Scientist: How does a small protein grip exposed β-strands, which offer both backbone hydrogen-bonding groups and greasy side chains? The target is a Cupin 2 conserved barrel domain-containing protein from Alteromonadales.

Target sequence: MPCNQLNKGLGRFGIKYLAVLLAMFVSVSGAKPKLGSKEILLDNDKVQIVRLSYPVGTESGMHKLDYANRAVYFVKGGKLELVYADPQKASMVLVVEDGAASLQLAVEHNVKNIGDTEIVIIETEIK

Starting 63-residue minibinder: QQQQQQISIYDMDAMTEEEIKQRMAEALQNGRQVMFIPPAKKRSPEERIDIITRLAIEVVEEQ

A model of the two together, with the target as the first chain:
């Protein structure tokens, strides 16, 4: 019979385990995703330019941009996971260097910072 | 294995503006992303943002 690791604590201080379980339960039940931040730098007839900041462990939230095309510039790169609203589209992991730039089509997705550094993006929505 | 087959990657400092616009236009026509990696040359982030943003706007307007 394997020694019951649960019994070595004598069970009489289940308060320790109960507190851990309650903290885990509350954390899971009430946890909300940590969101990055968005600052509008310019908005005119042709473009909207924003700065996006994703501290470690933050995400954009599922969203779809209003405009068909955007230019994306990585002021600070990092490791991203792109999760698409389309369930048939697999998520994509992307490792991006500082200074990389991209032209992208609109898509409904959630951008997650899964790396260990802050990610900072200048994004230009092209109207 | 890598999930980047929908992304074309180019070195922008090895390209003329016309070449950059051509790759942008091709990406838009094919529904793909295009990415321009940072060059070894010393352009400021502001200069790179300005160039890429201007060219992207031109390409989109020309479509």
């Amino acid at each position: 019979m394997p020694c019951n690791q649960l019994n070595k604590g004598l069970g009489r201080f289940g308060i320790k385990y109960l507190a851990v379980l309650l903290a885990m339960f509350v954390s899971v039940s009430g946890a909300k995703p940590k969101l990055g931040s968005k600052e509008i730098l310019l908005d005119n007839d042709k473009v909207q330019i924003v700065r996006l900041s994703y501290p470690v462990g933050t995400e954009s939230g599922m969203h779809k941009l209003d405009y068909a095309n955007r230019a994306v510039y990585f002021v600070k790169g990092g490791k991203l996971e792109l999760v698409y609203a389309d369930p048939q589209k697999a998520s994509m992991v992307l490792v991006v260097e500082d200074g990389a730039a991209s032209l992208q089509l609109a898509v409904e997705h959630n951008v997650k910072n899964i790396g260990d550094t802050e990610i900072v993006i200048i994004e230009t929505e092209i109207k | 294995q890598q999930q980047q087959q929908q992304i074309s990657i180019y070195d922008m400092d090895a390209m003329t503006e016309e070449e950059i616009k051509q790759r942008m236009a091709e990406a838009l026509q094919n529904g793909r992303q295009v990415m321009f990696i940072p060059p070894a040359k010393k352009r400021s982030p502001e200069e790179r943002i300005d160039i890429i943003t201007r060219l992207a706007i031109e390409v989109v307007e020309e479509q």

Colleague: Every structure and outcome here is computed, and none is measured. The binder pairs its second strand with the target's A101 and L103, while its two helices cover neighbouring side chains.

Scientist: In the binder's second helix, A56 grazes target A71, L103 and I126, and V60 rests on target N69 and I126. Which way does affinity move with A56V and V60L?

Colleague: Nowhere much, by prediction. V56 packs against all three and L60 keeps both partners, but binder I57 and E61 lose their contacts, perhaps cancelling the gain.

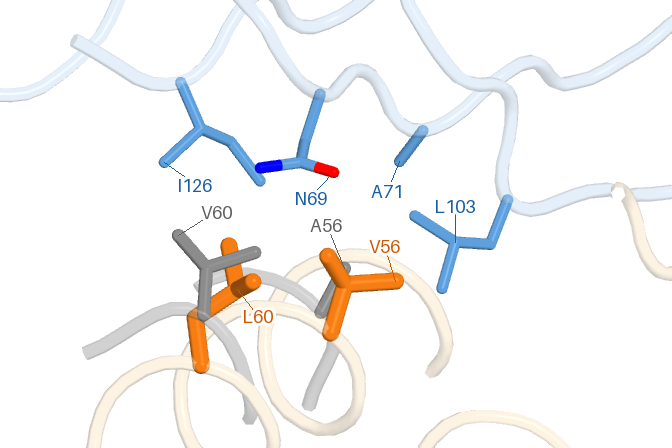
A56V and V60L beside target N69, A71, L103 and I126, with old side chains gray, new ones orange and target residues blue. These views use one predicted model apiece and draw its polar contacts as dashes; a bond that most other predictions lack is treated as absent in the text.

Scientist: L28, in the first helix, touches target L103, and loop residue P38 touches target G99. Do L28F and P38Y leave binding unchanged?

Colleague: Yes, predicted binding is about the same. F28 also reaches target N69, but Y38 only brushes G99. The start remains the running best.

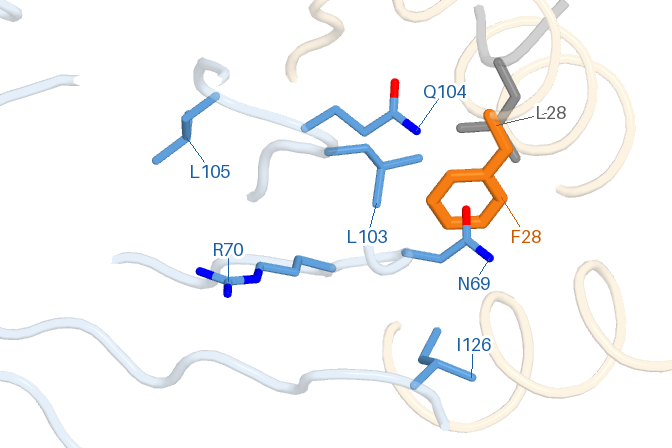
L28F near target N69, L103 and L105.

Scientist: In the second helix, R48 lies against target Y73, and V60 against N69 and I126. What consequence do R48W and V60D have?

Colleague: Predicted binding becomes weaker, with no reliable pose. A carboxylate beside I126 could be costly, but either mutation may be responsible.

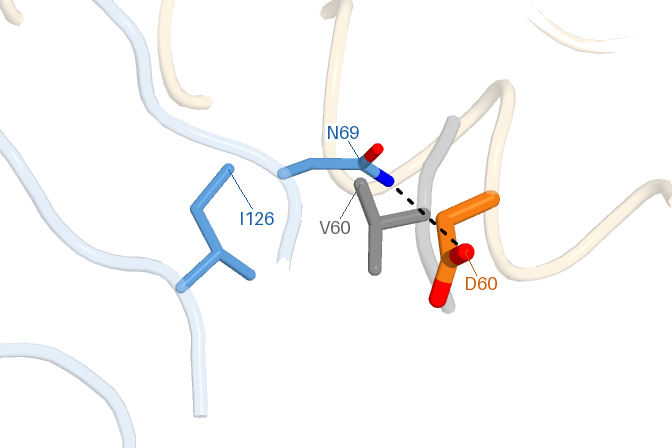
V60D beside target N69 and I126.

Scientist: Strand residue V34 pairs with and packs against target L103, while P45, in the second helix, skims target Y73. What do V34T and P45L do to the interaction?

Colleague: They loosen it in the model, and the placement becomes uncertain. Threonine may be too polar beside leucine, though its effect is inseparable from losing the proline.

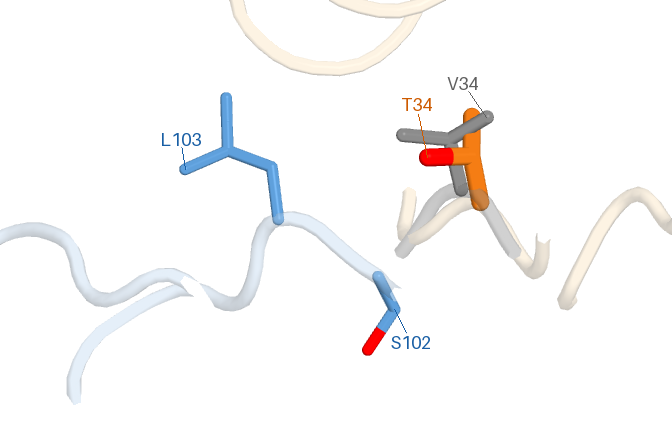
V34T beside target S102 and L103.

Scientist: Which way does affinity move with V60W alone, replacing the valine against target N69 and I126?

Colleague: Downward, the prediction says, without a dependable pose. The indole is plausibly too large for this spot.

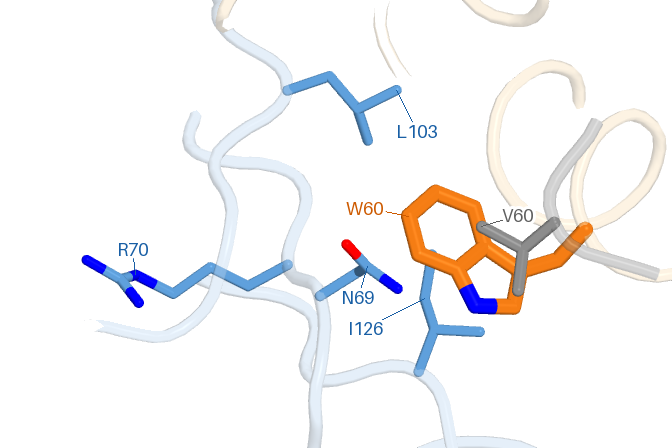
V60W near target N69, L103 and I126.

Scientist: Do L28R and V60I, replacing contacts with target L103 and with N69 and I126 respectively, leave binding unchanged?

Colleague: No, predicted binding drops sharply, and no trustworthy pose emerges. A charge beside L103 may be unfavorable, but isoleucine could also contribute.

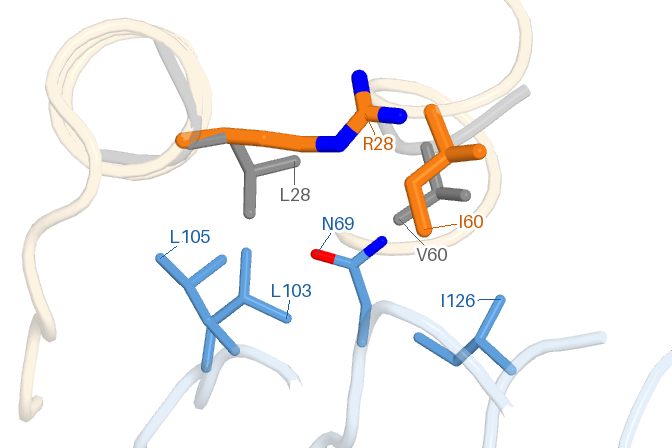
L28R and V60I near target N69, L103 and I126.

Scientist: Q3, near the binder's N-terminus, has no lasting target contact. What consequence does Q3R have?

Colleague: Essentially none is predicted. The arginine finds no steady partner either, so the start is still the running best.

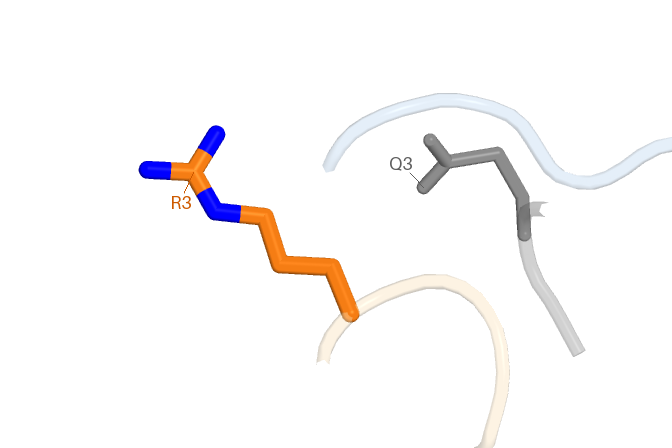
Q3R, with the old binder overlaid on the new pose and no target residue near enough to draw.

Scientist: V34 pairs with and touches target L103, and I52, in the second helix, touches target A101. What do V34I and I52F do to the interaction?

Colleague: They tighten it in the model, making this design the running best. I34 keeps its contacts and adds a backbone hydrogen bond to target S102. F52 spans target A71, A101, S102 and L103. Small alanines probably leave room for a ring, though neither mutation is isolated.

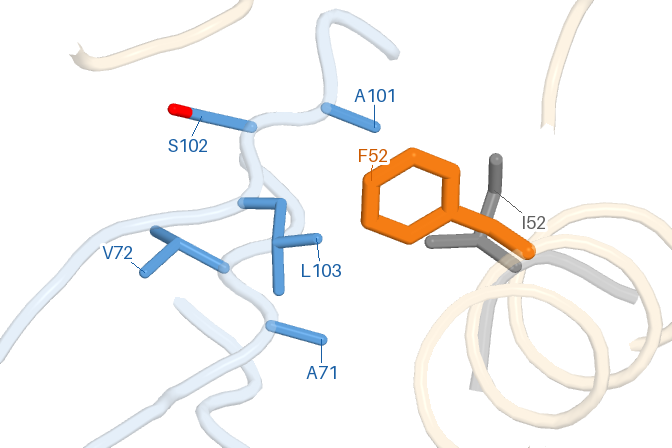
I52F beside target A71, A101, S102 and L103.

Scientist: From that design, which way does affinity move with G31F, at a loop glycine that grazes target L105?

Colleague: Downward, by prediction. The ring still only grazes L105. It may gain too little to offset losing glycine's backbone freedom in the loop.

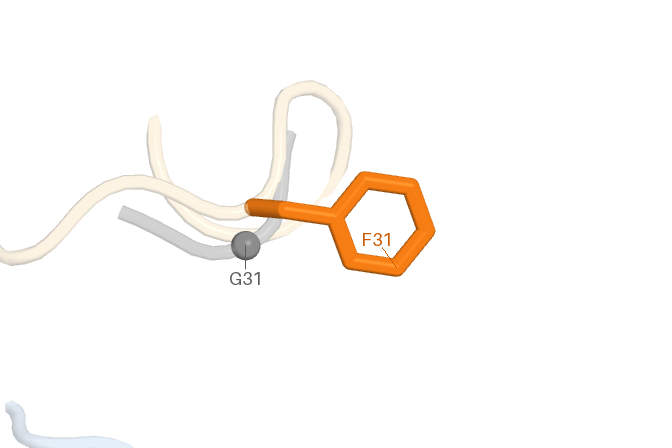
G31F, with the old binder overlaid on the new pose and no target residue near enough to draw.

Scientist: In the binder's loops, I7 packs against target L94, and P38 now against target E97 through A100. Do I7L and P38S leave binding unchanged?

Colleague: No, predicted binding goes up, and both mutations join the running best. L7 only brushes target L94 and S102, S38 has no steady partner, and binder M35 gains target S102. These contacts don't readily explain the improvement.

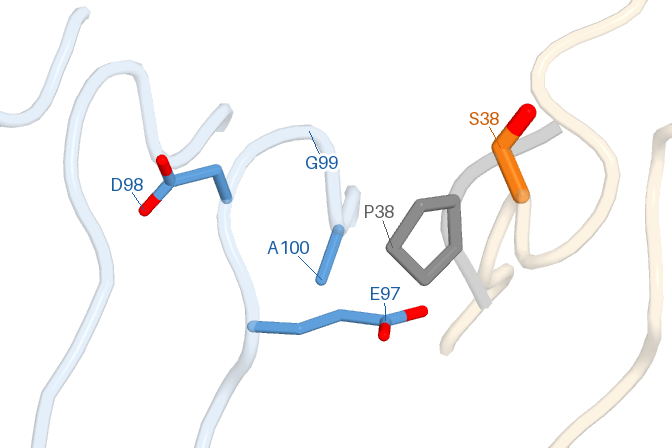
P38S near target E97, D98, G99 and A100.

Scientist: Strand residue I37 hardly reaches target A100. What consequence does I37N have?

Colleague: Predicted binding becomes stronger, so the running best takes N37. It touches A100 just as lightly, while binder I34 and I49 lose some packing. Contacts offer no explanation; a polar group may simply suit a position near the target's acidic E97.

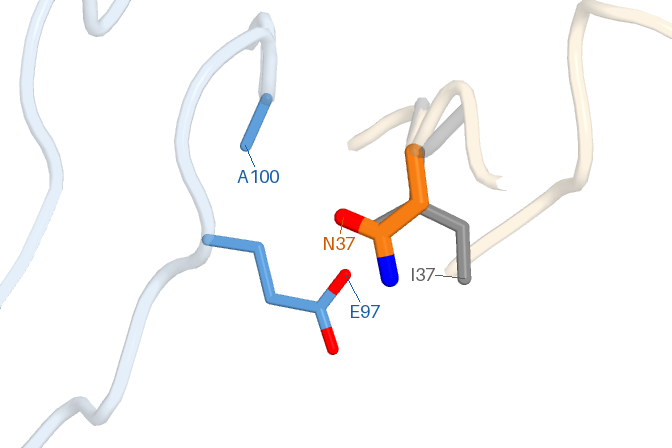
I37N near target E97 and A100.

Scientist: Strand residue M35 lies on target V96 and S102, and F52 covers A71 and A101 through L103. What do M35L and F52Y do to the interaction?

Colleague: They loosen it greatly in the model. L35 trades S102 for target A100. Y52 hydrogen-bonds to the backbone of S102 and L103, but both it and binder M24 stop packing against L103. The new bonds may not repay burying a hydroxyl, although M35L could share the blame.

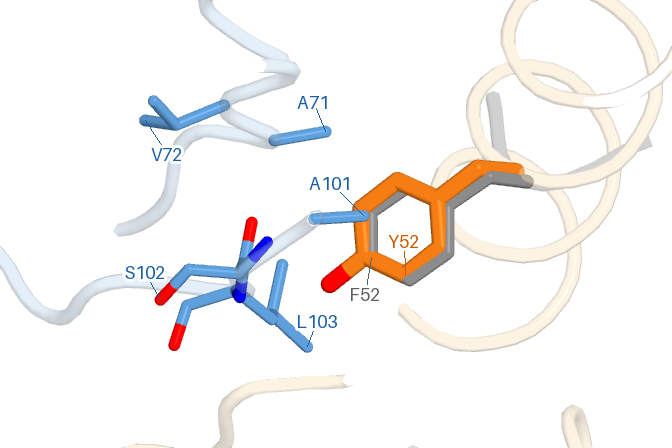
F52Y beside target A71, A101, S102 and L103.

Scientist: Loop residue Q5 skims target A90 and M92, and A56 skims A71, L103 and I126. Which way does affinity move with Q5V and A56G?

Colleague: Steeply downward, by prediction. V5 packs against M92, but G56 only brushes I126, and binder L28 and F52 lose target L103 and A71 respectively. Glycine may destabilize the helix and leave a gap, though the pair isn't separated.

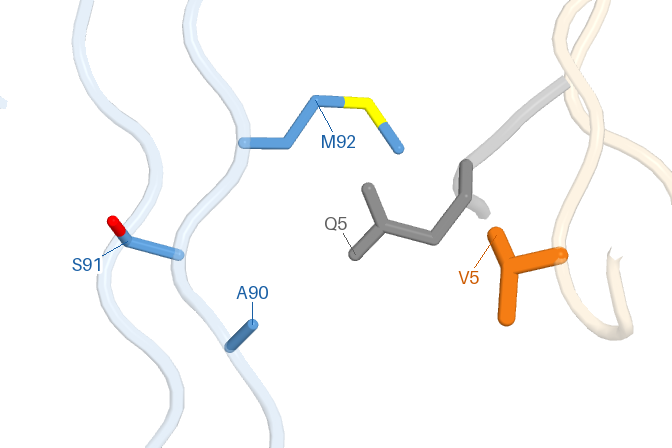
Q5V near target A90, S91 and M92.

Scientist: Loop residue Q6 has no steady partner, and L7 grazes target L94. Do Q6G and L7I leave binding unchanged?

Colleague: Yes, roughly, in the prediction, and neither is kept. G6 stays free and I7 packs against L94 again, suggesting that this contact matters little.

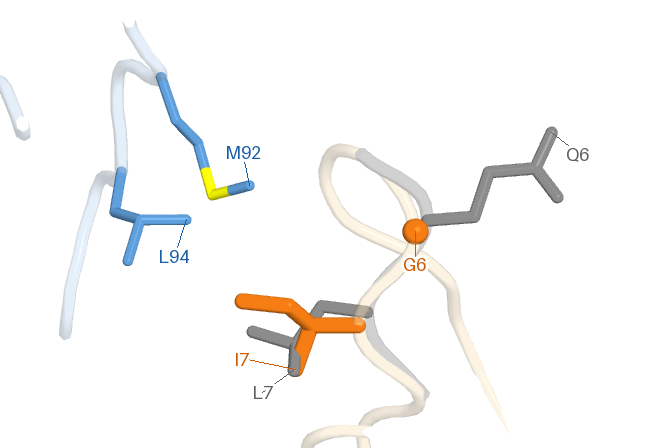
Q6G and L7I near target M92 and L94.

Scientist: What consequence does Q5N have, shortening the side chain that skims target A90 and M92?

Colleague: None of note is predicted, so the running best stands. N5 has no lasting contact, while binder Q33 gains packing and a hydrogen bond with target L105, without evident benefit.

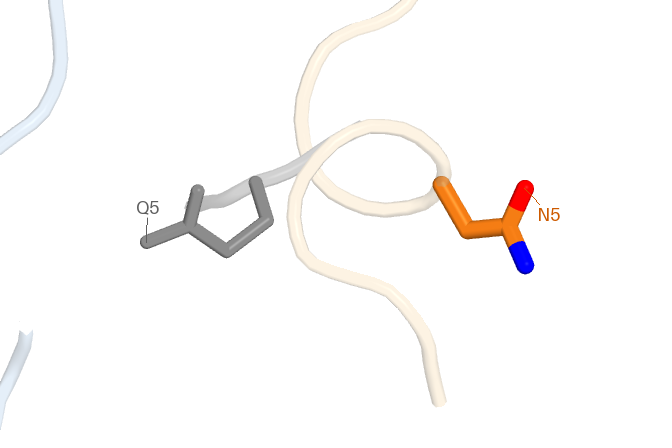
Q5N, with the old binder overlaid on the new pose and no target residue near enough to draw.

Scientist: I34 hydrogen-bonds through its backbone to target S102 and L103, and V60 rests on N69 and I126. What do I34V and V60I do to the interaction?

Colleague: They loosen it markedly in the model. Yet V34 keeps those bonds and packs against L103, and I60 keeps both partners, so contacts don't explain the loss. Both designs containing V60I fare much worse, but each carries another mutation.

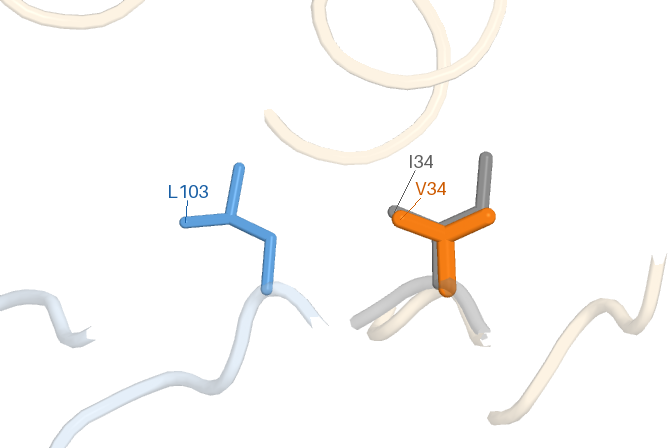
I34V beside target L103.

Scientist: Which design is best overall?

Colleague: The one carrying I7L, V34I, I37N, P38S and I52F. Its modelled interface is confident, and its predicted binding far exceeds the start's.

Final sequence: QQQQQQLSIYDMDAMTEEEIKQRMAEALQNGRQIMFNSPAKKRSPEERIDIFTRLAIEVVEEQ

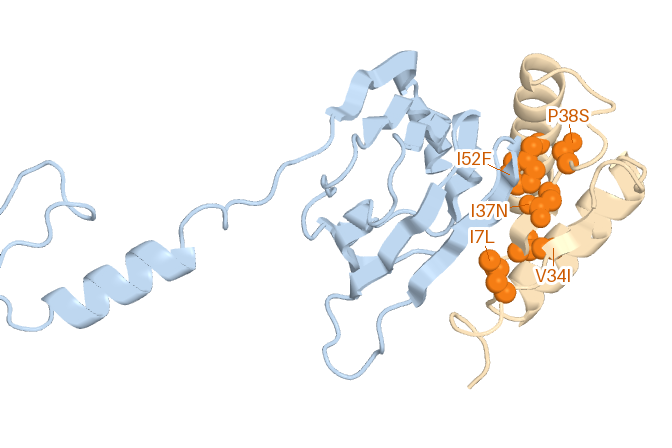
The final complex, with the target pale blue, the binder pale orange and side chains differing from the start as orange spheres.

Scientist: What does this target want from a binder?

Colleague: The predictions favor backbone pairing from binder I34 and F36 to target L103 and A101, with M35 over target V96 and S102. Around that they favor nonpolar cover: binder M24 and L28 on target L103, F52 across the alanines, I57 on V47 and I126, and a modest side chain such as valine at 60. Binder R48 and I49 hold target Y73, while positions 37 and 38 accept small polar residues.

They disfavor tryptophan at 60 and phenylalanine at 31. Less certainly, since these come in pairs, they argue against charge at 28 or 60, isoleucine at 60, threonine at 34, tyrosine at 52 and glycine at 56. Extra contacts alone do not reliably improve predicted binding.